The starting design is a 63-residue, three-helix minibinder that rests its third helix and tail against an Archaeoglobi indole-3-glycerol-phosphate synthase, an enzyme of tryptophan biosynthesis.

Target sequence: MDFGFVDSLKGASKRGKNAVIAEVKVRSPIHGDLLRGRRIEDILMAYEKAGAAAISYITAEQFSGNFETLKKIVGHTDLPVLRKDFIRSREEVERTAEVEAAALLLIARHLKERTAEMVDFCYDHGIEPLVEVHHAEDLVYAENARAVLINNRDIDRMERDGGSLDVTAKIAEKIRAFKVSGSGIGSVEDLLFVLQYVDAALIGTAFMMAENTEGFVRQFVEARR

Starting design: ELTEEEKKLFKEMLEEMFKKFPDVKTKEELEELYEDMMEKYPDNRELVEEAYEEFLDIVLMDP

Co-folded model of the target and the binder:
């Protein structure tokens, strides 16, 4: 069954838990090696035991990702899996559907006017698109999307203290769809701030860096407002 | 479409930008990084543009 990515996140909220998308990230050009000799299977188990409602995996080679590992992740977990990559073609949507990933990132600033057709193509193939925006102006491209990711990194306003969770607050009121906040969420305090405005949070680096993965993720999932 | 030499150079440009990025704290410093890359590779400006765009995409996907 192609159980919805959004439905899993809503389910966590209905159970009184925070809807967390936990990201598996092997390495990052910015942060280096994040896996640190651990097995991906053990990270997935920790995320699932902690109560994450979905998994995210970056297939882009710049993050040491690859498509074969995505297929293995989908087969190893019962949680819905979001593929993140720089998707520009319908063929990549078809590939994603074939391995039965639940969701696929579409980046509005890349696709622009093509975003709407790519969104429809995802739905036609049983994939839930998650459309990423980081400026309110990107929202014009995401009108047919049922789920939107607000990226808190704003390189046009870059200042010494880095990204700002205020991007979430600023943009979220303009979105009717299911809302996810990503980037810059490193603590329970950060999570609780963004959840005032959005339905779910996507967190990767902070979870991969945690000394006790399961325990740290559980703190996010179970935190109360 | 890129030659093997251009692919190798593209990768070197990306690695250089990521090496410098931890010291980049402001938009002005980011613009300076871009200009430094253009000055270093004057015969490959289009490739620098492509590498810079990919660099930004990566920064945005995983800050």

The binder's Ile58 and Met61 lie against target Phe63, its Leu56 and Leu60 against target Ile155, and its Asp62 pairs with target Lys25. From the first helix, Phe18 and Phe21 cover target Ile30.

All structures and binding outcomes here are computational estimates, and none has been measured. Each variant mutates the best binder so far, called the template, and is compared with it.

## Variant 1

How does mutating lysine 27 to leucine, valine 59 to tyrosine and aspartate 62 to tryptophan alter the interaction? It is predicted to be greatly diminished. No reliable pose emerges, so the cause is uncertain. Tryptophan cannot keep Asp62's salt bridge to target Lys25, and tyrosine may crowd Val59's spot beside target Ile30 and Arg153.

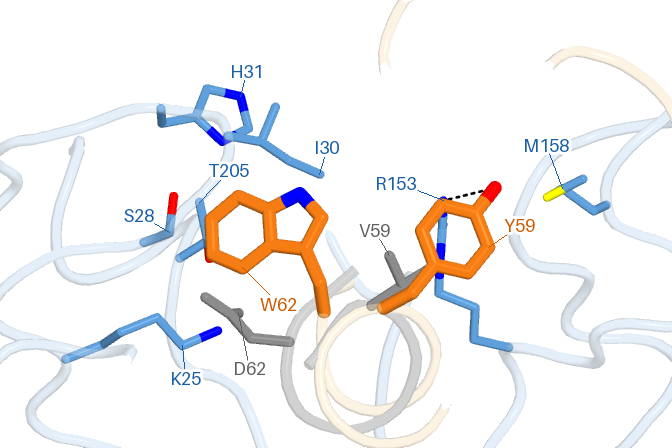
Aspartate 62 to tryptophan and valine 59 to tyrosine, with old side chains gray, new ones orange and target residues, including Lys25, Ile30 and Arg153, blue. Throughout, dashed lines are the polar contacts of just the one model drawn; a bond that most other predictions lack is treated as absent in the text.

## Variant 2

Should we worry about changing phenylalanine 18 to aspartate, lysine 25 to glycine, aspartate 57 to histidine and aspartate 62 to alanine? Yes, predicted binding worsens sharply. The binder cannot be placed with confidence, perhaps because it gives up both a ring against target Pro29 and Ile30 and the acids paired with target Arg109 and Lys25.

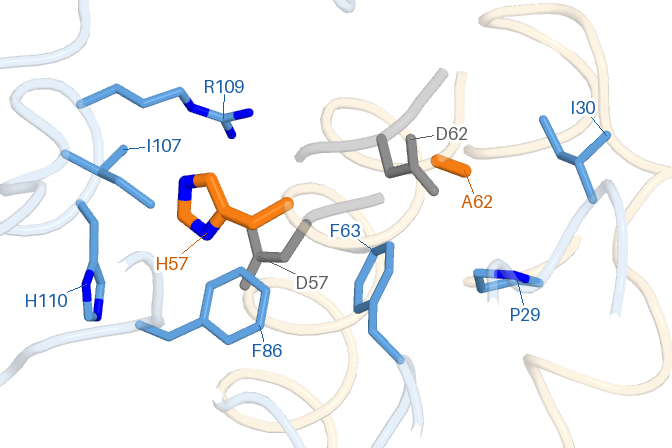
Aspartate 62 to alanine and aspartate 57 to histidine, with target Phe63, Arg109 and His110.

## Variant 3

Is the binder stronger or weaker with leucine 9 to isoleucine, lysine 27 to proline, glutamate 46 to aspartate and leucine 60 to asparagine? Neither: it is predicted to be about on par, so the template stays. Asn60 trades much of leucine's packing for a hydrogen bond to the backbone of target Ile155, possibly an even exchange. Binder positions 9 and 46 make no consistent target contact.

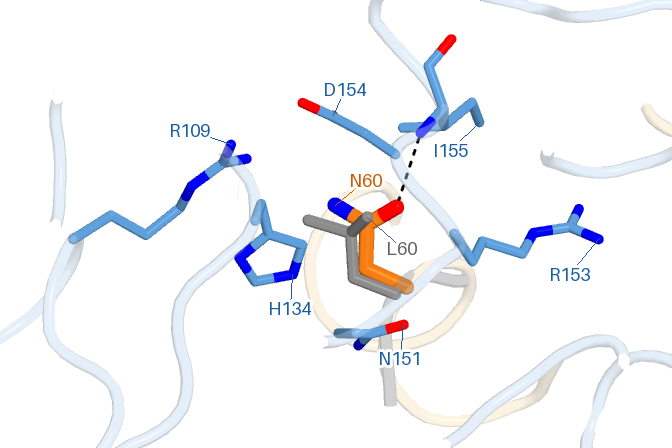
Leucine 60 to asparagine, with target Asn151 and Ile155.

## Variant 4

Could phenylalanine 21 to methionine, methionine 61 to tyrosine and proline 63 to tyrosine cost the binder some grip? Yes, the modelled grip loosens. Both tyrosines find new contacts, but position 21 lets go of target Ile30 and Met158, and position 61 leaves target Ile58 and Phe63. The binder's Phe18 and Val59 also lose target Ile30, so lost hydrophobic packing may outweigh the gains.

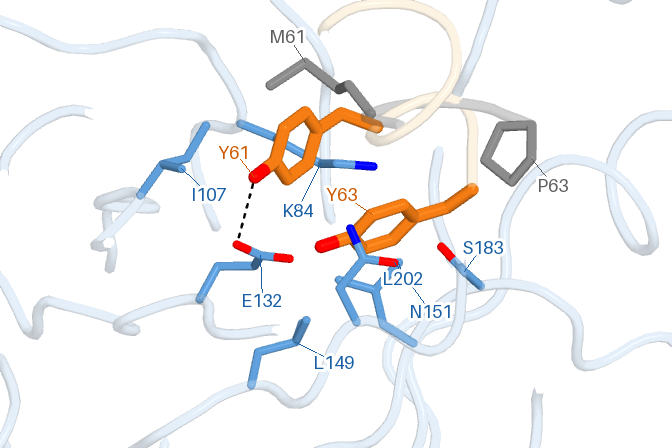
Proline 63 and methionine 61 to tyrosine, with target Lys84, Glu132 and Leu202 and the old binder overlaid on the new pose.

## Variant 5

What do phenylalanine 21 to tyrosine, glutamate 54 to phenylalanine and proline 63 to serine do to the interaction? They are predicted to enhance it, and this becomes the template. Tyr21 keeps the old ring's contacts. Phe54 replaces a hydrogen bond to target Gln62 with packing against that residue and target Phe86. Where proline leaned on target Ser183, Ser63 hydrogen bonds with target Lys25, Lys84, Gly204 and Thr205. Both the added nonpolar surface and the polar anchoring could help.

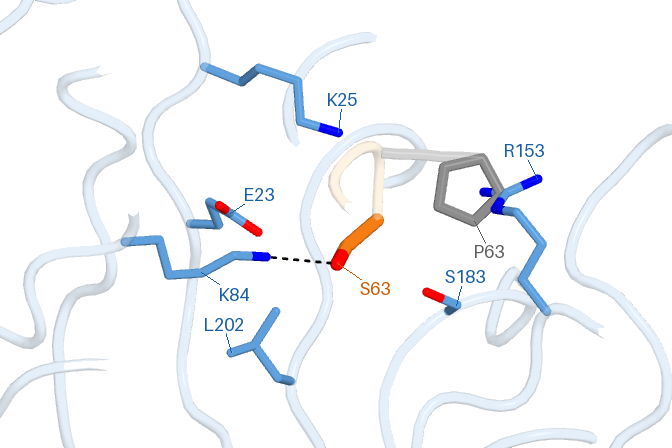
Proline 63 to serine, with target Lys25, Lys84 and Ser183 and the old binder overlaid on the new pose.

## Variant 6

Is there reason to fear lysine 27 to alanine, tyrosine 34 to phenylalanine, leucine 56 to lysine and leucine 60 to asparagine? No, binding is expected to improve, and all four carry forward. On the third helix, Lys56 still lies along target Ile155, as leucine did, and adds a salt bridge to target Asp156. Asn60 again bonds to the target's backbone, while binder Tyr21 and Val24 gain hydrogen bonds to target Arg160. The charge pair is a plausible contributor, though it is not tested alone.

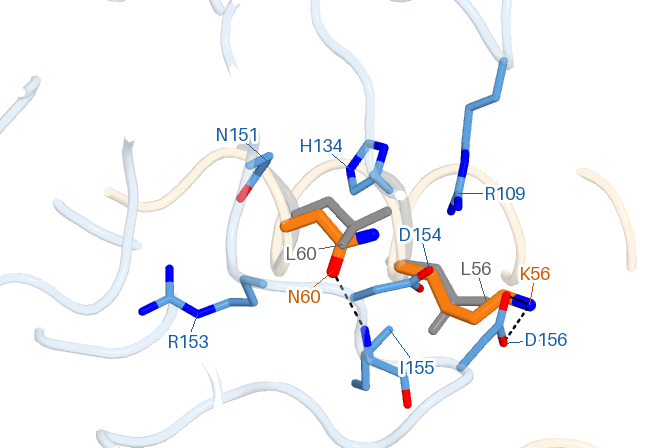
Leucine 60 to asparagine and leucine 56 to lysine, with target Asn151, Ile155 and Asp156.

## Variant 7

Do phenylalanine 18 to proline and lysine 56 to aspartate make a stronger or weaker binder? Much weaker, by prediction. Asp56 pairs with target Arg109, but abandons the bridge to target Asp156 and puts negative charge beside both it and Asp154. Pro18 loses target Ile30 and may also distort the first helix.

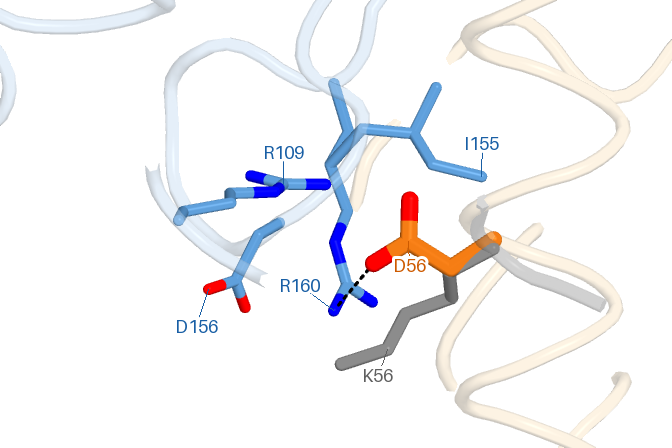
Lysine 56 to aspartate, with target Arg109, Ile155 and Asp156.

## Variant 8

Might phenylalanine 18 to serine, lysine 56 to glutamine, aspartate 57 to proline and serine 63 to threonine loosen the grip? Yes, the computed loss is large. Ser18 only grazes target Pro29 and Ile30, and Gln56 reduces a salt bridge to a hydrogen bond. Pro57, a poor helix former, loses target His110. Thr63 adds contacts, evidently without making up the difference.

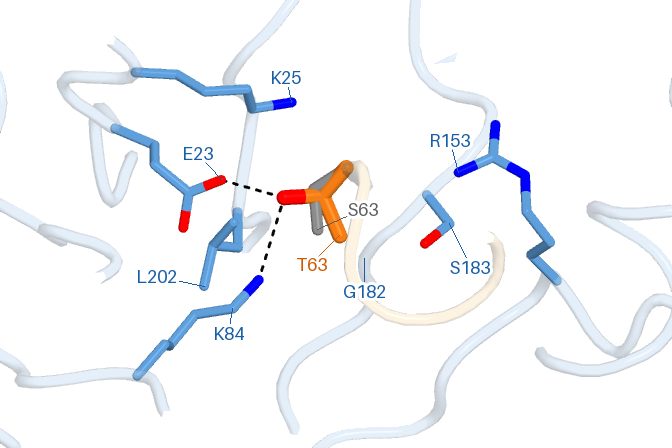
Serine 63 to threonine, with target Glu23, Lys84 and Leu202.

## Variant 9

How does the interaction respond to tyrosine 21 to tryptophan, threonine 26 to tyrosine, alanine 27 to tyrosine and aspartate 57 to leucine? It is predicted to stay about the same, and the template is kept. Trp21 and Tyr27 add packing against target Met158, perhaps offsetting lost hydrogen bonds to target Arg160. Leu57 still lies against target Phe86 and His110, without aspartate's hydrogen bond.

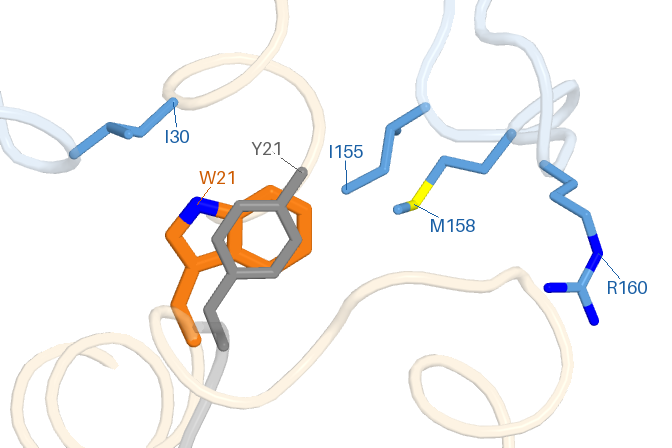
Tyrosine 21 to tryptophan, with target Ile30, Met158 and Arg160.

## Variant 10

Should tyrosine 21 to valine, lysine 56 to arginine, isoleucine 58 to lysine and serine 63 to threonine concern us? Yes, binding is predicted to be far worse. Arg56 preserves the salt bridge, so suspicion falls elsewhere. Val21 no longer reaches target Ile155 or Arg160, and Lys58 loses target Pro29 and Phe63 while bringing charge into a largely nonpolar patch.

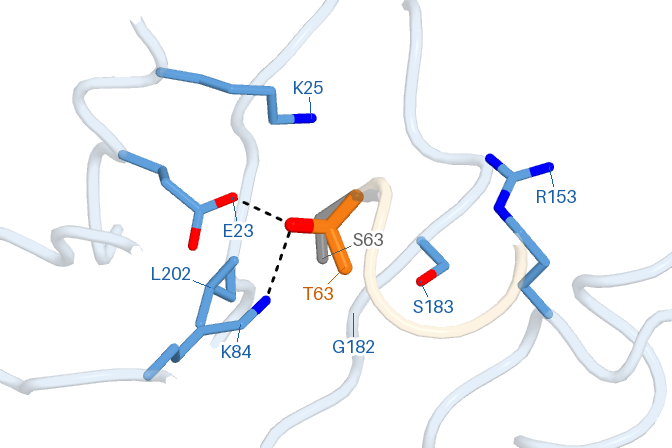
Serine 63 to threonine, with target Glu23, Lys84 and Ser183.

## Variant 11

Is binding stronger or weaker after tyrosine 21 to aspartate, lysine 56 to tyrosine, aspartate 57 to histidine and aspartate 62 to tyrosine? The prediction is far weaker. There is no dependable pose to inspect, but removing the ring over target Ile30 and the charged partners of target Asp156 and Lys25 may explain it.

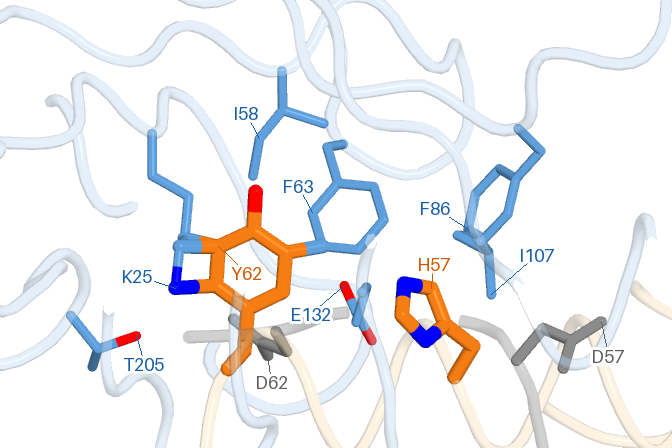
Aspartate 62 to tyrosine and aspartate 57 to histidine, with target Lys25, Phe63 and Phe86.

## Variant 12

Could the grip suffer from tyrosine 21 to leucine, alanine 27 to leucine, aspartate 62 to lysine and serine 63 to methionine? Yes, it is expected to slacken greatly. Lys62 finds target Asp161, but forfeits the links to target Lys25 and Ser28 and sits near the target's positive Arg153. Met63 loses the hydrogen bond to target Lys84, and Leu21 the one to target Arg160. The new tail seems poorly matched to its basic surroundings.

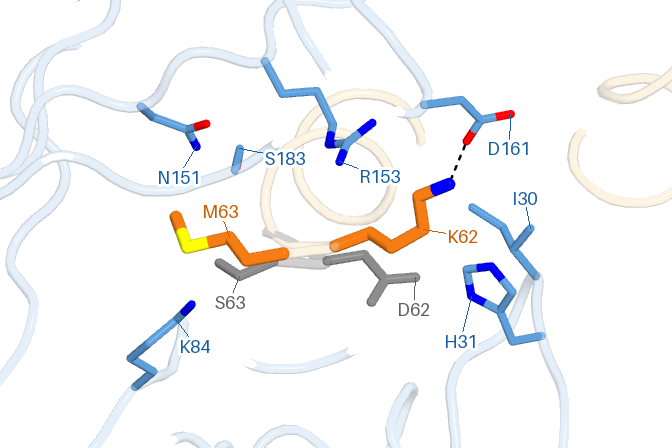
Aspartate 62 to lysine and serine 63 to methionine, with target Lys84, Arg153 and Asp161.

## Variant 13

How do glutamate 29 to aspartate and isoleucine 58 to leucine affect the interaction? The modelled interaction is enhanced, and both join the template. Asp29 has no steady partner on the target, while Leu58 keeps target Gln62, Phe63 and Phe86 and drops Pro29. These contacts do not explain the gain, though leucine generally suits a helix better than isoleucine.

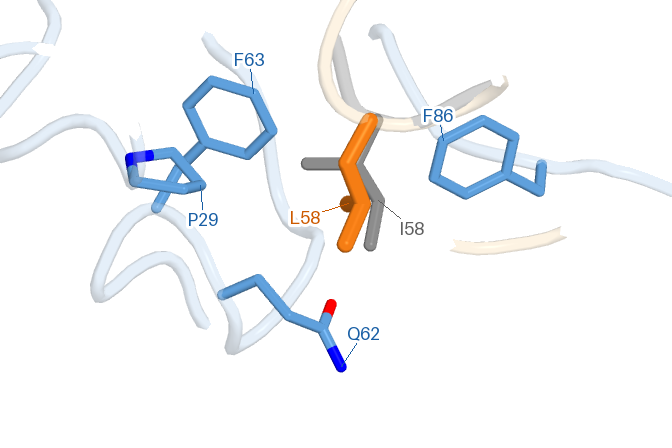
Isoleucine 58 to leucine, with target Pro29, Gln62, Phe63 and Phe86.

## Variant 14

Are alanine 27 to serine, phenylalanine 54 to methionine, phenylalanine 55 to valine and asparagine 60 to arginine cause for worry? Yes, binding is predicted to worsen. Without their rings, positions 54 and 55 lose target Phe86 and Ile155, respectively. Arg60 bridges to target Asp156, but gives up asparagine's bond to the target backbone and approaches the target's like-charged Arg109. Any of these could contribute.

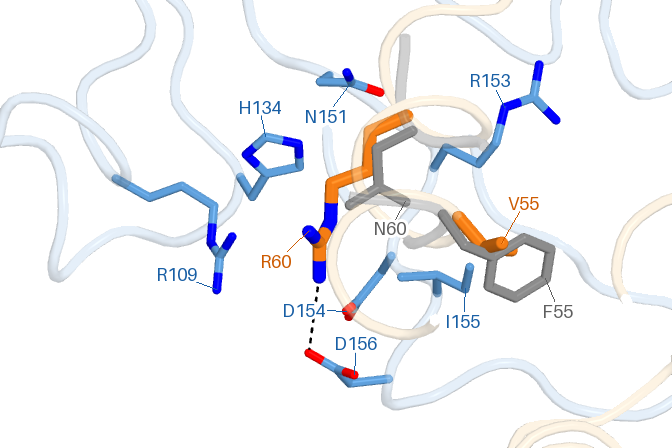
Asparagine 60 to arginine and phenylalanine 55 to valine, with target Arg109, Ile155 and Asp156.

## Variant 15

Does changing the binder's lysine 25 to arginine and serine 63 to threonine strengthen or weaken it? Neither: predicted binding is about level, and the template stands. Arg25 sits near the like charge of target Arg160, which lysine only brushed. Thr63 keeps the bond to target Lys84, gains one to Glu23 and loses one to Lys25. Threonine seems tolerated, suggesting that other mutations drove the losses in variants 8 and 10.

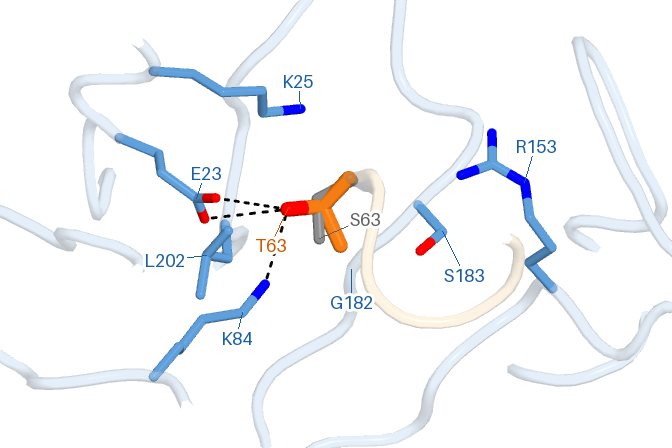
Serine 63 to threonine, with target Glu23, Lys25 and Lys84.

## Variant 16

Could alanine 27 to valine and leucine 58 to aspartate cost some grip? Yes, the predicted hold weakens. Position 27 still only skims the target, but Asp58 loses target Phe63 and Phe86, and binder Phe54 also leaves the latter. A short, charged side chain probably suits these aromatic rings poorly.

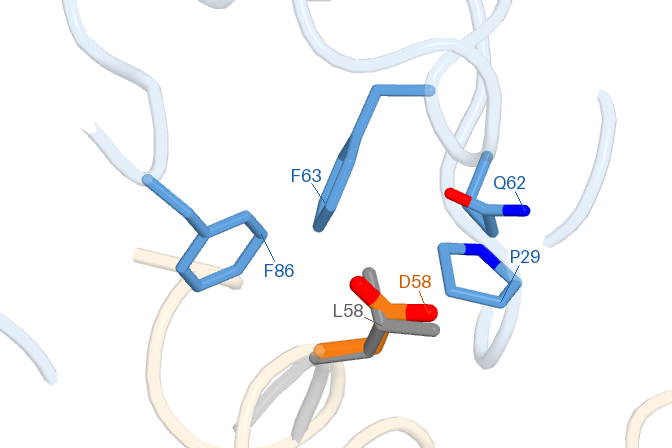
Leucine 58 to aspartate, with target Gln62, Phe63 and Phe86.

## Variant 17

What happens to the interaction with phenylalanine 18 to leucine, valine 24 to isoleucine, glutamate 32 to lysine and asparagine 60 to glutamine? The computed interaction is diminished. Gln60 retains asparagine's hydrogen bonds, so the cost may lie in contacts lost elsewhere: Leu18 with target Ile30, Ile24 with target Arg160, and Leu58 with target Phe63.

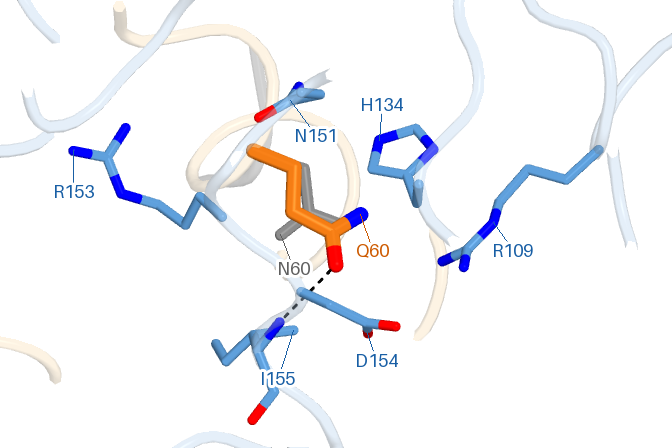
Asparagine 60 to glutamine, with target His134, Asn151 and Ile155.

## Variant 18

Should we be wary of lysine 25 to arginine, leucine 58 to alanine and valine 59 to arginine? Yes, predicted binding falls steeply. Ala58 loses target Gln62 and Phe63, while Arg59 keeps valine's contacts but places positive charge beside target Arg153. Since Arg25 appeared harmless in variant 15, these two are the likelier causes.

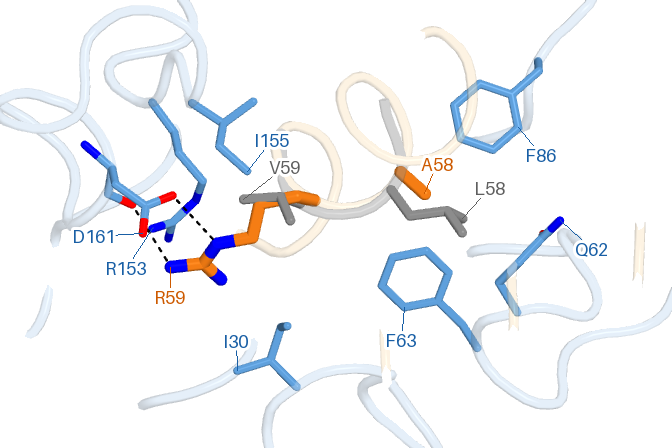
Valine 59 to arginine and leucine 58 to alanine, with target Phe63, Phe86 and Arg153.

## What this target wants

The best design is variant 13, which includes the mutations of variants 5 and 6. It has a confidently modelled interface and is predicted to bind far better than the start.

Final design: ELTEEEKKLFKEMLEEMFKKYPDVKTAEDLEELFEDMMEKYPDNRELVEEAYEFFKDLVNMDS

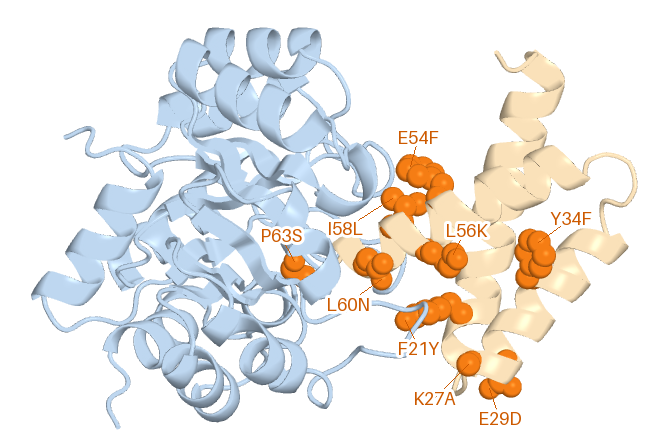
The final complex, with the target pale blue, the binder pale orange and side chains that differ from the start as orange spheres.

Because mutations came in groups, preferences at single positions are inferences. The predictions favor aromatic rings at binder positions 18 and 21 over target Ile30, and hydrophobic Phe54, Leu58 and Met61 against the patch formed by target Phe63 and Phe86. Around target Ile155, they favor nonpolar Phe55 and Val59, an amide at 60 that bonds to the backbone, and a long, positive side chain at 56 that reaches target Asp156. In the tail, they favor aspartate at 62 for target Lys25 and a small hydroxyl residue at 63 for target Lys84.

The same predictions argue against shrinking the rings, putting proline at helical positions 18 or 57, making position 58 small or charged, and setting like charges together, whether with an acid at 56 or a base at 59, 60 or 62.